Target, the death-on-curing protein from Pseudomonadota: MPRDYLTVADVLGMHIVLMQRYGGAGGVRDPGALEAALFRPQTGYYADIIAEAAALLESLAINHPFVDGNKRIAFAAADVFLRINGWCLKRPSMVIHKEMLQLFETGTFDIAHIEPWLREFAMTQE

Starting design, a 75-residue minibinder: SEEAEYNELILDLIWMLVFKHLKKKGISKKKLKNLEKIRKKFKYYYSKGDLKGIKKYLDKFVKNVVKYEKELAAQ

Predicted complex (target, then binder):
Amino acid sequence: MPRDYLTVADVLGMHIVLMQRYGGAGGVRDPGALEAALFRPQTGYYADIIAEAAALLESLAINHPFVDGNKRIAFAAADVFLRINGWCLKRPSMVIHKEMLQLFETGTFDIAHIEPWLREFAMTQE
Amino acid sequence: SEEAEYNELILDLIWMLVFKHLKKKGISKKKLKNLEKIRKKFKYYYSKGDLKGIKKYLDKFVKNVVKYEKELAAQ
């Protein structure tokens, strides 16, 4: 099956919902940064969907495309991207989110650390 | 719980994407309204923690989405 990639419109809609849910200012800070983050998984550079999800997660969080909620949208977008492509994260979401924040705190939030971390608990849905 | 609220949020986001996709493919308003009714039933049972209702209406939603996508592809 072809990969279903998230579009700019998809992520804009998701971000609106997340800001309503968790609070924070709406709006896009850098539209080019958003486009770049969403294109990165589609370049053909990444070996599989887990590597693509890691790239998406890293880019959304680091590129800071939104005024607020960049870490939240990065996590939710990677989770949704995996799920719509027949994968899931087999670890409680609150634990995964805490672990993601620890990568930031330790200065290891980059694809080299994110990809193997995701591989620990990403699996196909049956 | 916080985990359950997150999972409901993620499903809401996925449903938003599915509805957008089907609208772009030209799904009828009647079929879209049917999917909305199924989603509303799911949300009701989810709020009650009724695992049988949750499973029933999630399965029904997926089944109808697959059916409608095949119909749209068949032209």
């Amino acid at each position: 099956m072809p990969r279903d990639y998230l579009t700019v419109a998809d992520v804009l809609g998701m971000h609106i919902v997340l800001m309503q849910r968790y609070g924070g200012a709406g709006g896009v800070r850098d539209p080019g940064a958003l486009e770049a983050a969403l294109f990165r998984p589609q370049t053909g550079y990444y070996a599989d969907i887990i590597a693509e999800a890691a790239a998406l997660l890293e880019s959304l969080a680091i590129n800071h495309p939104f005024v607020d909620g960049n870490k939240r949208i990065a996590f939710a977008a990677a989770d949704v991207f995996l799920r719509i492509n027949g994968w899931c994260l087999k670890r409680p979401s609150m634990v995964i989110h805490k672990e993601m924040l620890q990568l930031f705190e330790t200065g290891t939030f980059d694809i080299a650390h994110i990809e193997p971390w995701l591989r620990e608990f990403a699996m196909t849905q049956e | 719980s916080e985990e359950a609220e997150y999972n409901e949020l993620i499903l809401d986001l996925i449903w938003m994407l599915v509805f957008k996709h089907l609208k772009k493919k030209g799904i009828s308003k009647k079929k879209l309204k049917n999917l909305e009714k199924i989603r509303k039933k799911f949300k009701y049972y989810y709020s009650k923690g009724d695992l049988k209702g949750i499973k029933k209406y999630l399965d029904k939603f997926v089944k109808n989405v697959v059916k409608y996508e095949k119909e749209l592809a068949a032209q």

The binder's first helix lay across a largely helical site on the target. At its center were the nonpolar target residues Met14, Val17, Ala76 and Val80, bordered by the charged Asp10, Arg21, Asp79 and Arg83, with a loop carrying Ser93 and Met94 at one end. All structures and outcomes described here came from a structural model and remain plausible but untested predictions.

## Trial 1: L13V+L17I

Binder Leu13 rested on target Met14, Val17 and Val80, and binder Leu17 on target Asp10. Replacing both was computed to be unfavorable. Ile17 added target Ile84, but Val13 lost Val17. The shorter valine may have underfilled the patch, although the mutations were not tested separately.

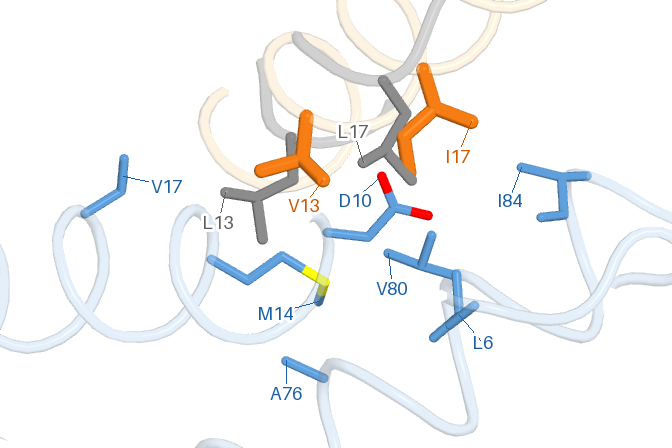
L13V+L17I near target Asp10, Met14, Val17 and Ile84, with old side chains gray, new ones orange and target residues blue. In every panel, a dashed line is a polar contact in that particular model; the text goes by what most predictions agree on, which may be fewer bonds.

## Trial 2: I10Y

Binder Ile10 sat against target Ala76, Val80 and Arg83. Tyrosine here was computed to be strongly unfavorable. The model could not place the binder reliably, perhaps because the ring was too large for this space.

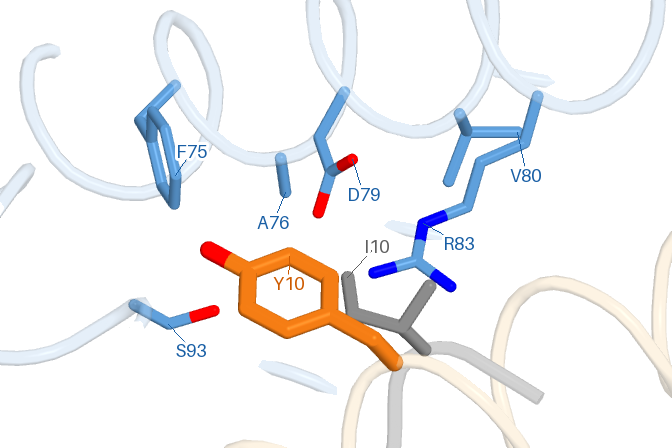
I10Y beside target Ala76, Val80 and Arg83.

## Trial 3: Y6S+M16F

Binder Tyr6 contacted target Phe75, Ser93 and Met94 and hydrogen-bonded to Asp79, while binder Met16 lay on target Gly13 and Met14. The pair was computed to be highly unfavorable. No dependable binding mode emerged, and either the lost ring or the added one could have been responsible.

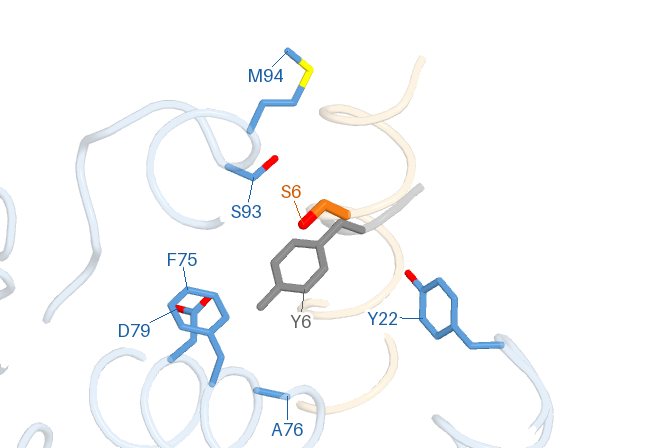
Y6S with target Phe75, Asp79, Ser93 and Met94.

## Trial 4: Y6M

This mutation changed only binder Tyr6, the partner of target Phe75 and Asp79. It was computed to be very unfavorable, and the binder's position was again uncertain. Methionine offers neither a flat ring nor a hydroxyl, so nonpolar character alone was apparently insufficient.

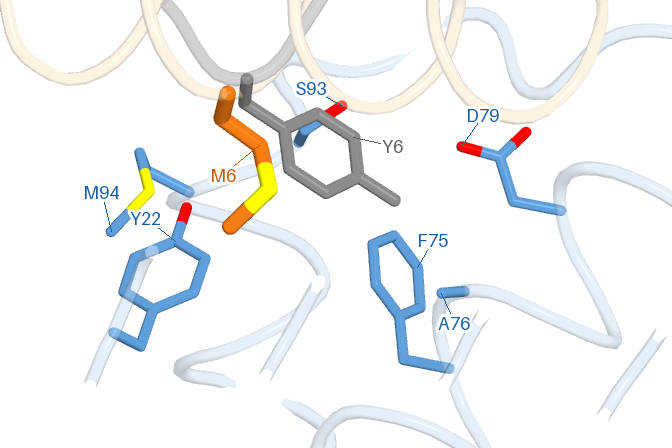
Y6M near target Phe75, Asp79 and Met94.

## Trial 5: H21R

Binder His21 had no consistent contact with the target. Arginine was computed to be favorable, and this design became the current lead. It formed salt bridges with target Asp4 and Asp10 and a hydrogen bond to the Tyr5 backbone, while binder Lys20 lost its bridge to Asp10. Greater reach and a dependable positive charge probably suited this acidic patch.

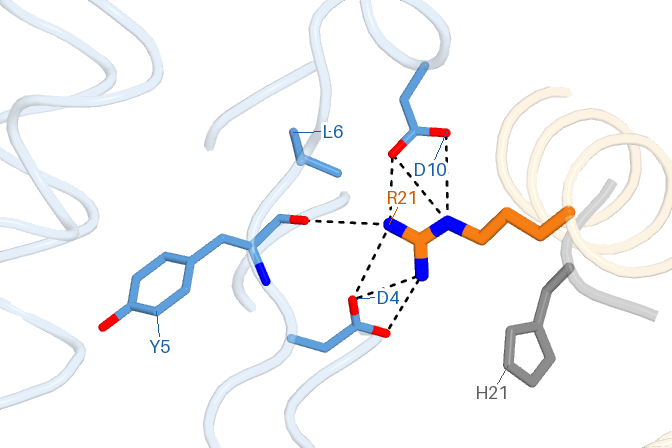
H21R with target Asp4, Tyr5 and Asp10.

## Trial 6: L13Y

In the current lead, binder Leu13 touched target Met14 and Val17. The change to tyrosine was computed to be unfavorable. Tyr13 lay against target Gly13 and Met14 and hydrogen-bonded to the backbone of Asp10 and Met14, while binder Ile10 lost target Ala76. In this orientation, the ring may have disturbed neighboring packing.

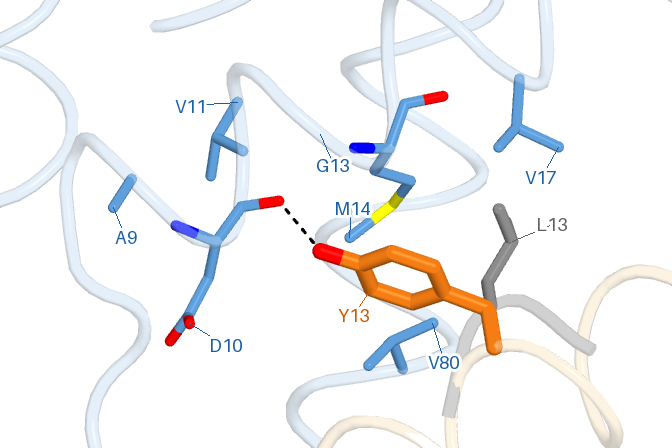
L13Y beside target Asp10, Gly13 and Met14.

## Trial 7: D12E+L13Y

Binder Asp12 lacked a stable target partner, and Leu13 still touched target Met14 and Val17. Together, the mutations were computed to be strongly favorable, and both entered the current lead. Glu12 formed a salt bridge with target Arg21. Tyr13 now covered target Met14, Val17, Ala76 and Val80 and hydrogen-bonded to the Met14 backbone.

Given trial 6, the longer acid may have helped the helix settle where the ring could fill the nonpolar center. D12E was never tested alone.

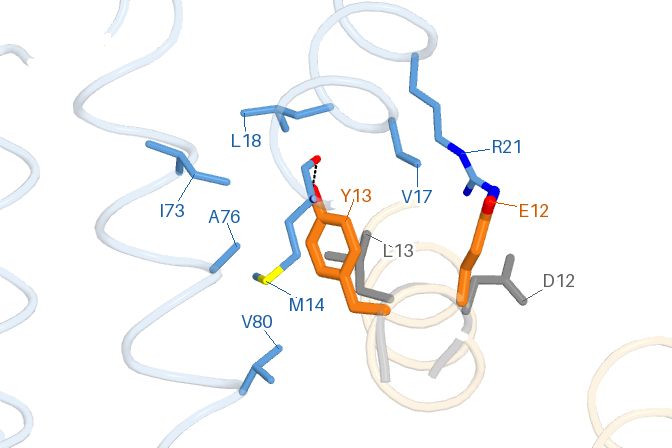
D12E+L13Y with target Met14, Val17, Arg21, Ala76 and Val80.

## Trial 8: R21H

Binder Arg21 was paired with target Asp4 and Asp10. Restoring histidine was computed to be highly unfavorable and left no well-defined complex. As in trial 5, the shorter, mostly neutral side chain seemed a poor match for the aspartates.

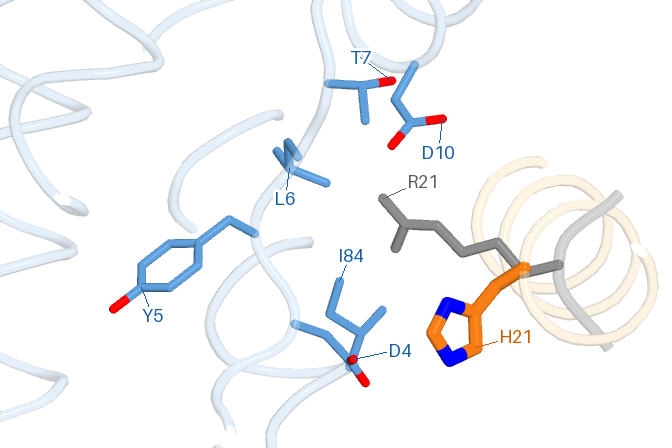
R21H near target Asp4 and Asp10.

## Trial 9: Y13M+R21Q

Binder Tyr13 filled the nonpolar center, and binder Arg21 bridged target Asp4 and Asp10. The double mutation was computed to be very unfavorable. Met13 touched target Met14, Val17, Leu18 and Val80 but lacked the backbone hydrogen bond, and Gln21 only grazed target Asp4. Both losses plausibly contributed.

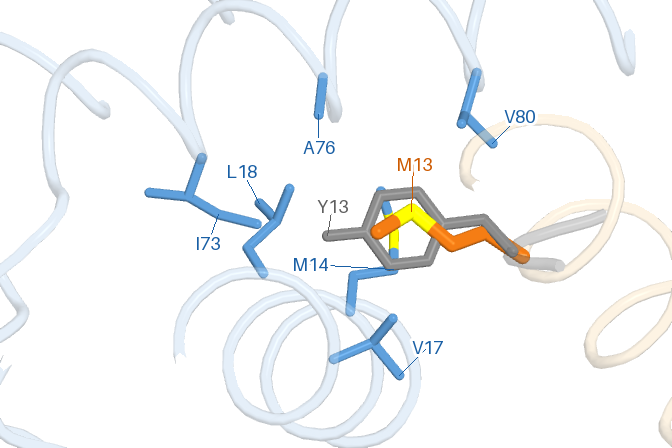
Y13M among target Met14, Val17, Leu18 and Val80.

## Trial 10: E69R

Glu69, on the binder's third helix, sat near the similarly charged target Asp4. Reversing its charge was computed to be favorable, and the mutation joined the current lead. Arg69 lay against target Met1 and Asp4 and hydrogen-bonded to the Ile84 backbone, while binder Lys20 regained its bridge to target Asp10. The gain likely combined relief of repulsion with these new contacts.

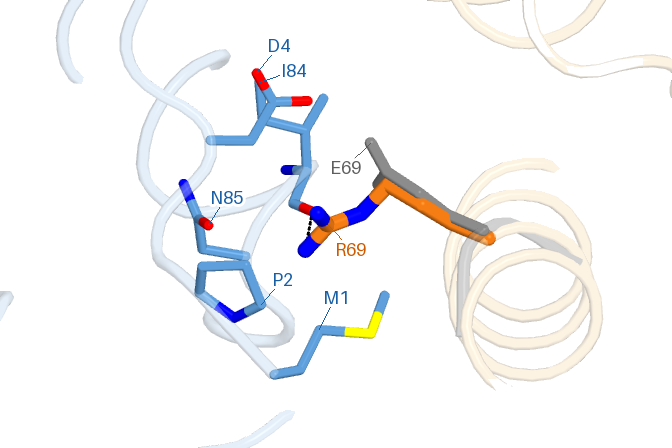
E69R with target Met1, Asp4 and Ile84.

## Trial 11: L9E

Binder Leu9 leaned on target Arg21. Glutamate was computed to be strongly unfavorable. It kept that contact and hydrogen-bonded to target Tyr22, but formed no salt bridge, and binder Glu8 lost its own bridge to target Arg21. Partly burying a charge may have cost more than the hydrogen bond returned.

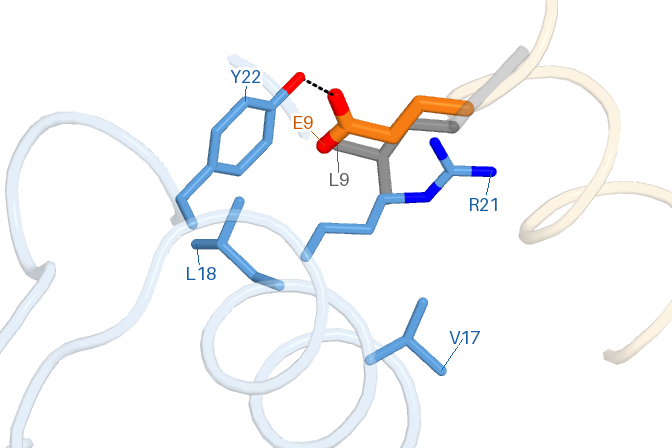
L9E beside target Arg21 and Tyr22.

## Trial 12: Y6Q

Binder Tyr6 nestled among target Phe75, Asp79, Ser93 and Met94, hydrogen-bonding to Asp79. With glutamine, the result was computed to be highly unfavorable. Gln6 touched Ser93 and bonded to target Tyr22 instead, while binder Glu3 lost contacts with the Ser93–Met94 loop. Together with the earlier substitutions, this suggested that the site needed tyrosine's combination of ring and hydroxyl.

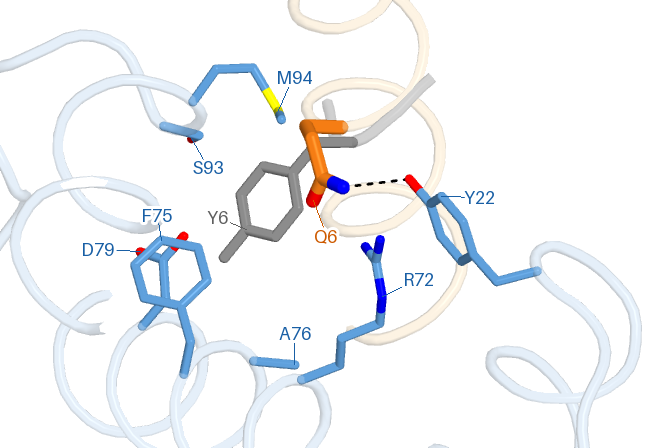
Y6Q with target Tyr22, Phe75, Asp79 and Ser93.

## Trial 13: L9I+I10Y

Binder Leu9 touched target Arg21, and binder Ile10 touched target Ala76, Val80 and Arg83. This combination was computed to be very unfavorable, with no trustworthy placement of the binder. I10Y had behaved similarly alone, so little could be concluded about L9I.

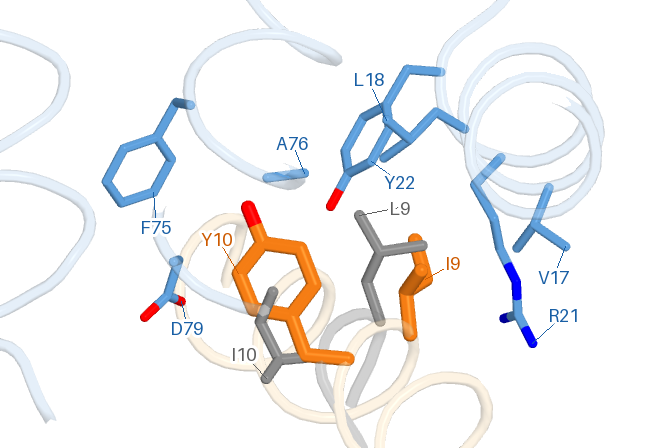
L9I+I10Y near target Arg21, Tyr22, Ala76 and Asp79.

## Trial 14: L9Y+R21N

Binder Leu9 rested on target Arg21, while the binder's own Arg21 engaged target Asp4, Tyr5 and Asp10. Changing both was computed to be strongly unfavorable, and the model settled on no clear arrangement. Losing the positive charge could have sufficed, leaving the effect of Tyr9 unresolved.

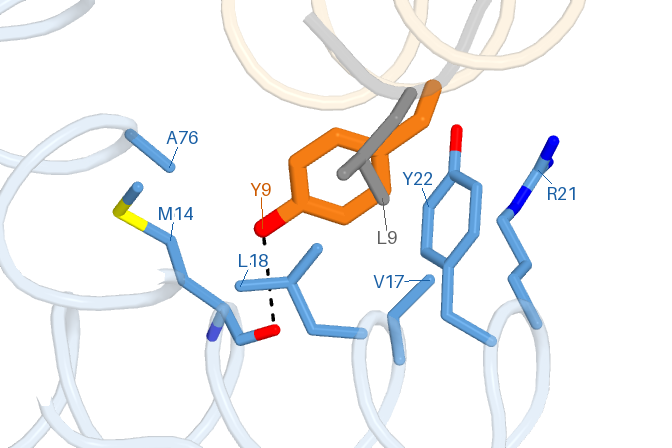
L9Y beside target Val17, Leu18, Arg21 and Tyr22.

## Trial 15: Y13L+R69D

Binder Tyr13 spanned the nonpolar center, and binder Arg69 contacted target Met1, Asp4 and Ile84. The outcome was computed to be highly unfavorable. Leu13 retained only target Met14 and Val17, and Asp69 found no lasting partner. Reduced packing and an acid returned to the vicinity of target Asp4 may both have mattered.

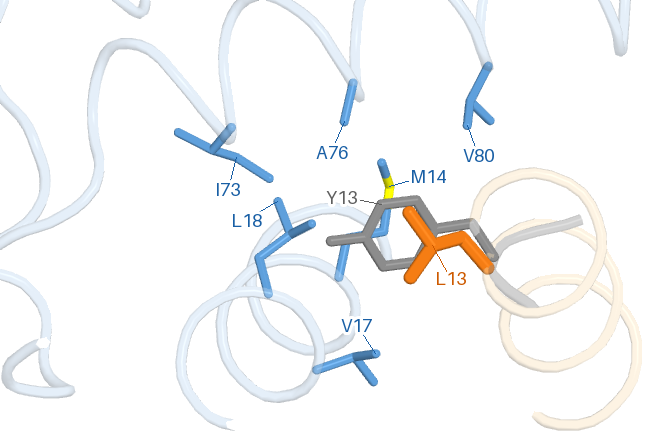
Y13L with target Met14, Val17, Ala76 and Val80.

## Trial 16: E2N+K70Y

Binder Glu2 formed a salt bridge with target Arg72 and touched Met94, and binder Lys70 touched target Met1. The pair was computed to be roughly neutral and was not carried forward. Asn2 merely brushed Met94, while Tyr70 kept the Met1 contact. These peripheral positions appeared tolerant, although opposing effects could have canceled.

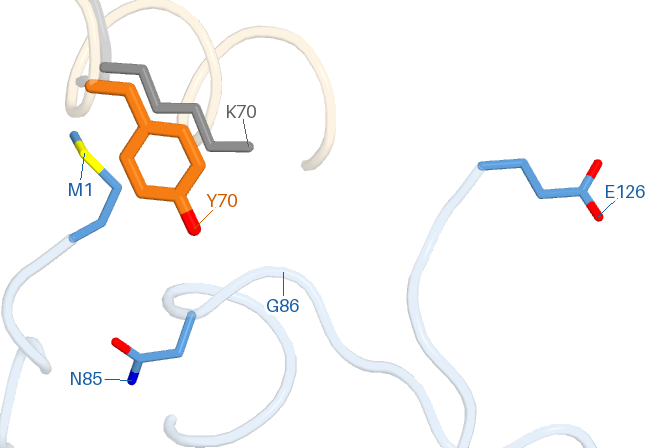
K70Y near target Met1, Asn85 and Gly86.

## Trial 17: V66T

Binder Val66 lay against target Ile84 and Gly86. Threonine, though similar in shape, was computed to be very unfavorable. It held no persistent target contact, and distant salt bridges from binder Glu2 and Glu8 disappeared. Exchanging a methyl for a hydroxyl may have loosened a nonpolar contact that positioned the whole binder.

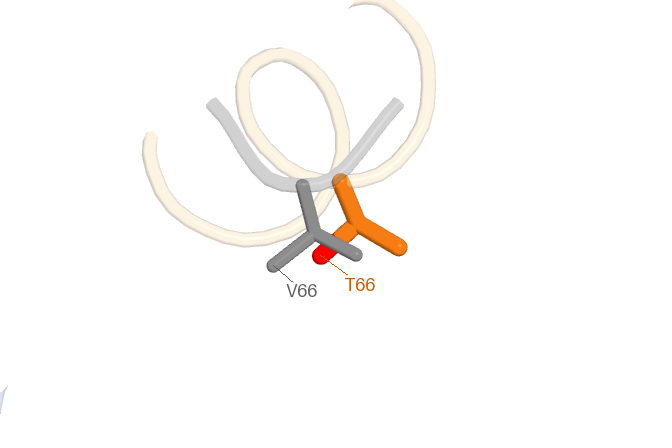
V66T with the old binder superimposed on the new pose and no target residue near enough to draw.

## Trial 18: Y13Q

Binder Tyr13 covered target Met14, Val17, Ala76 and Val80 and bonded to the Met14 backbone. Substituting glutamine was computed to be strongly unfavorable. Only packing against Met14 remained, suggesting that a flexible polar side chain could not replace the ring's broad surface.

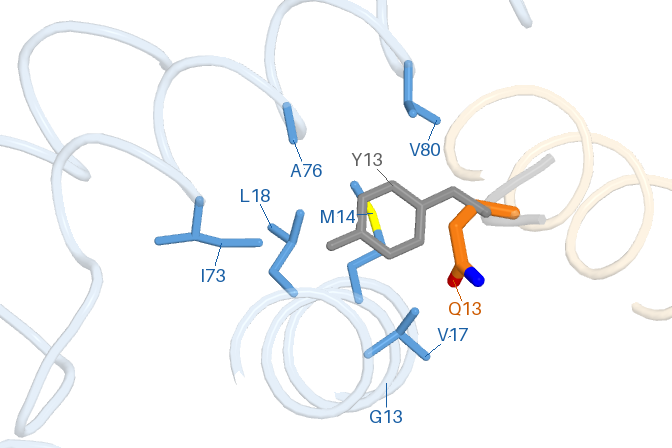
Y13Q among target Met14, Val17, Ala76 and Val80.

## Trial 19: R69L

Binder Arg69 touched target Met1 and Asp4 and bonded to the Ile84 backbone. The leucine variant was computed to be highly unfavorable. Leu69 made no sustained contact, and binder Val62 and Val66 also lost their hold on the target. Arginine therefore seemed to do more than remove repulsion, probably securing the third helix through its reach and hydrogen bonding.

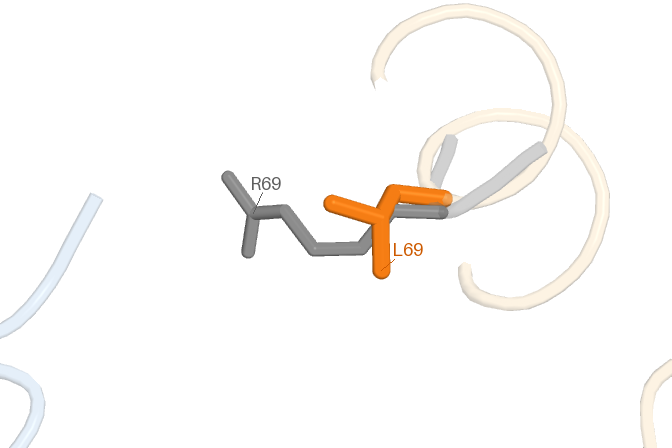
R69L with the old binder overlaid on the new pose and no target residue within drawing range.

## The resulting design

The best design came from trial 10 and carried D12E+L13Y+H21R+E69R. Its interface was confidently modeled, and it was computed to be far more favorable than the start.

Final sequence: SEEAEYNELILEYIWMLVFKRLKKKGISKKKLKNLEKIRKKFKYYYSKGDLKGIKKYLDKFVKNVVKYRKELAAQ

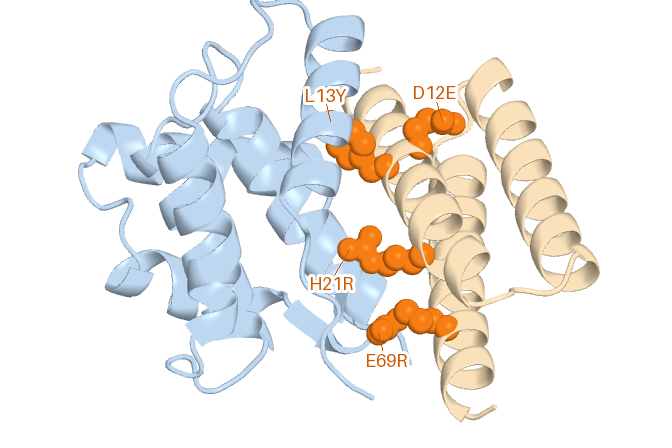
The final complex, with the target pale blue, the binder pale orange and side chains that differ from the start as orange spheres.

The predictions favored a first helix anchored by binder Tyr6, with its ring against target Phe75 and Met94 and its hydroxyl on Asp79, and by binder Tyr13 across target Met14, Val17, Ala76 and Val80. Tyr13 helped only when accompanied by Glu12, even though that residue's salt bridge was not evident in the final model. Between the tyrosines, medium-sized nonpolar side chains were preferred at binder positions 9 and 10.

At the target's acidic edge, the predictions favored arginine at binder position 21, facing Asp4 and Asp10, and at position 69, reaching Asp4 and the Ile84 backbone. Nonpolar binder Val66 supported the third helix against target Ile84 and Gly86. They argued against replacing either anchoring tyrosine with a smaller side chain, and against a bulky ring at position 10, an acid at 9, a polar residue at 66, or shorter neutral or acidic residues at the arginine sites.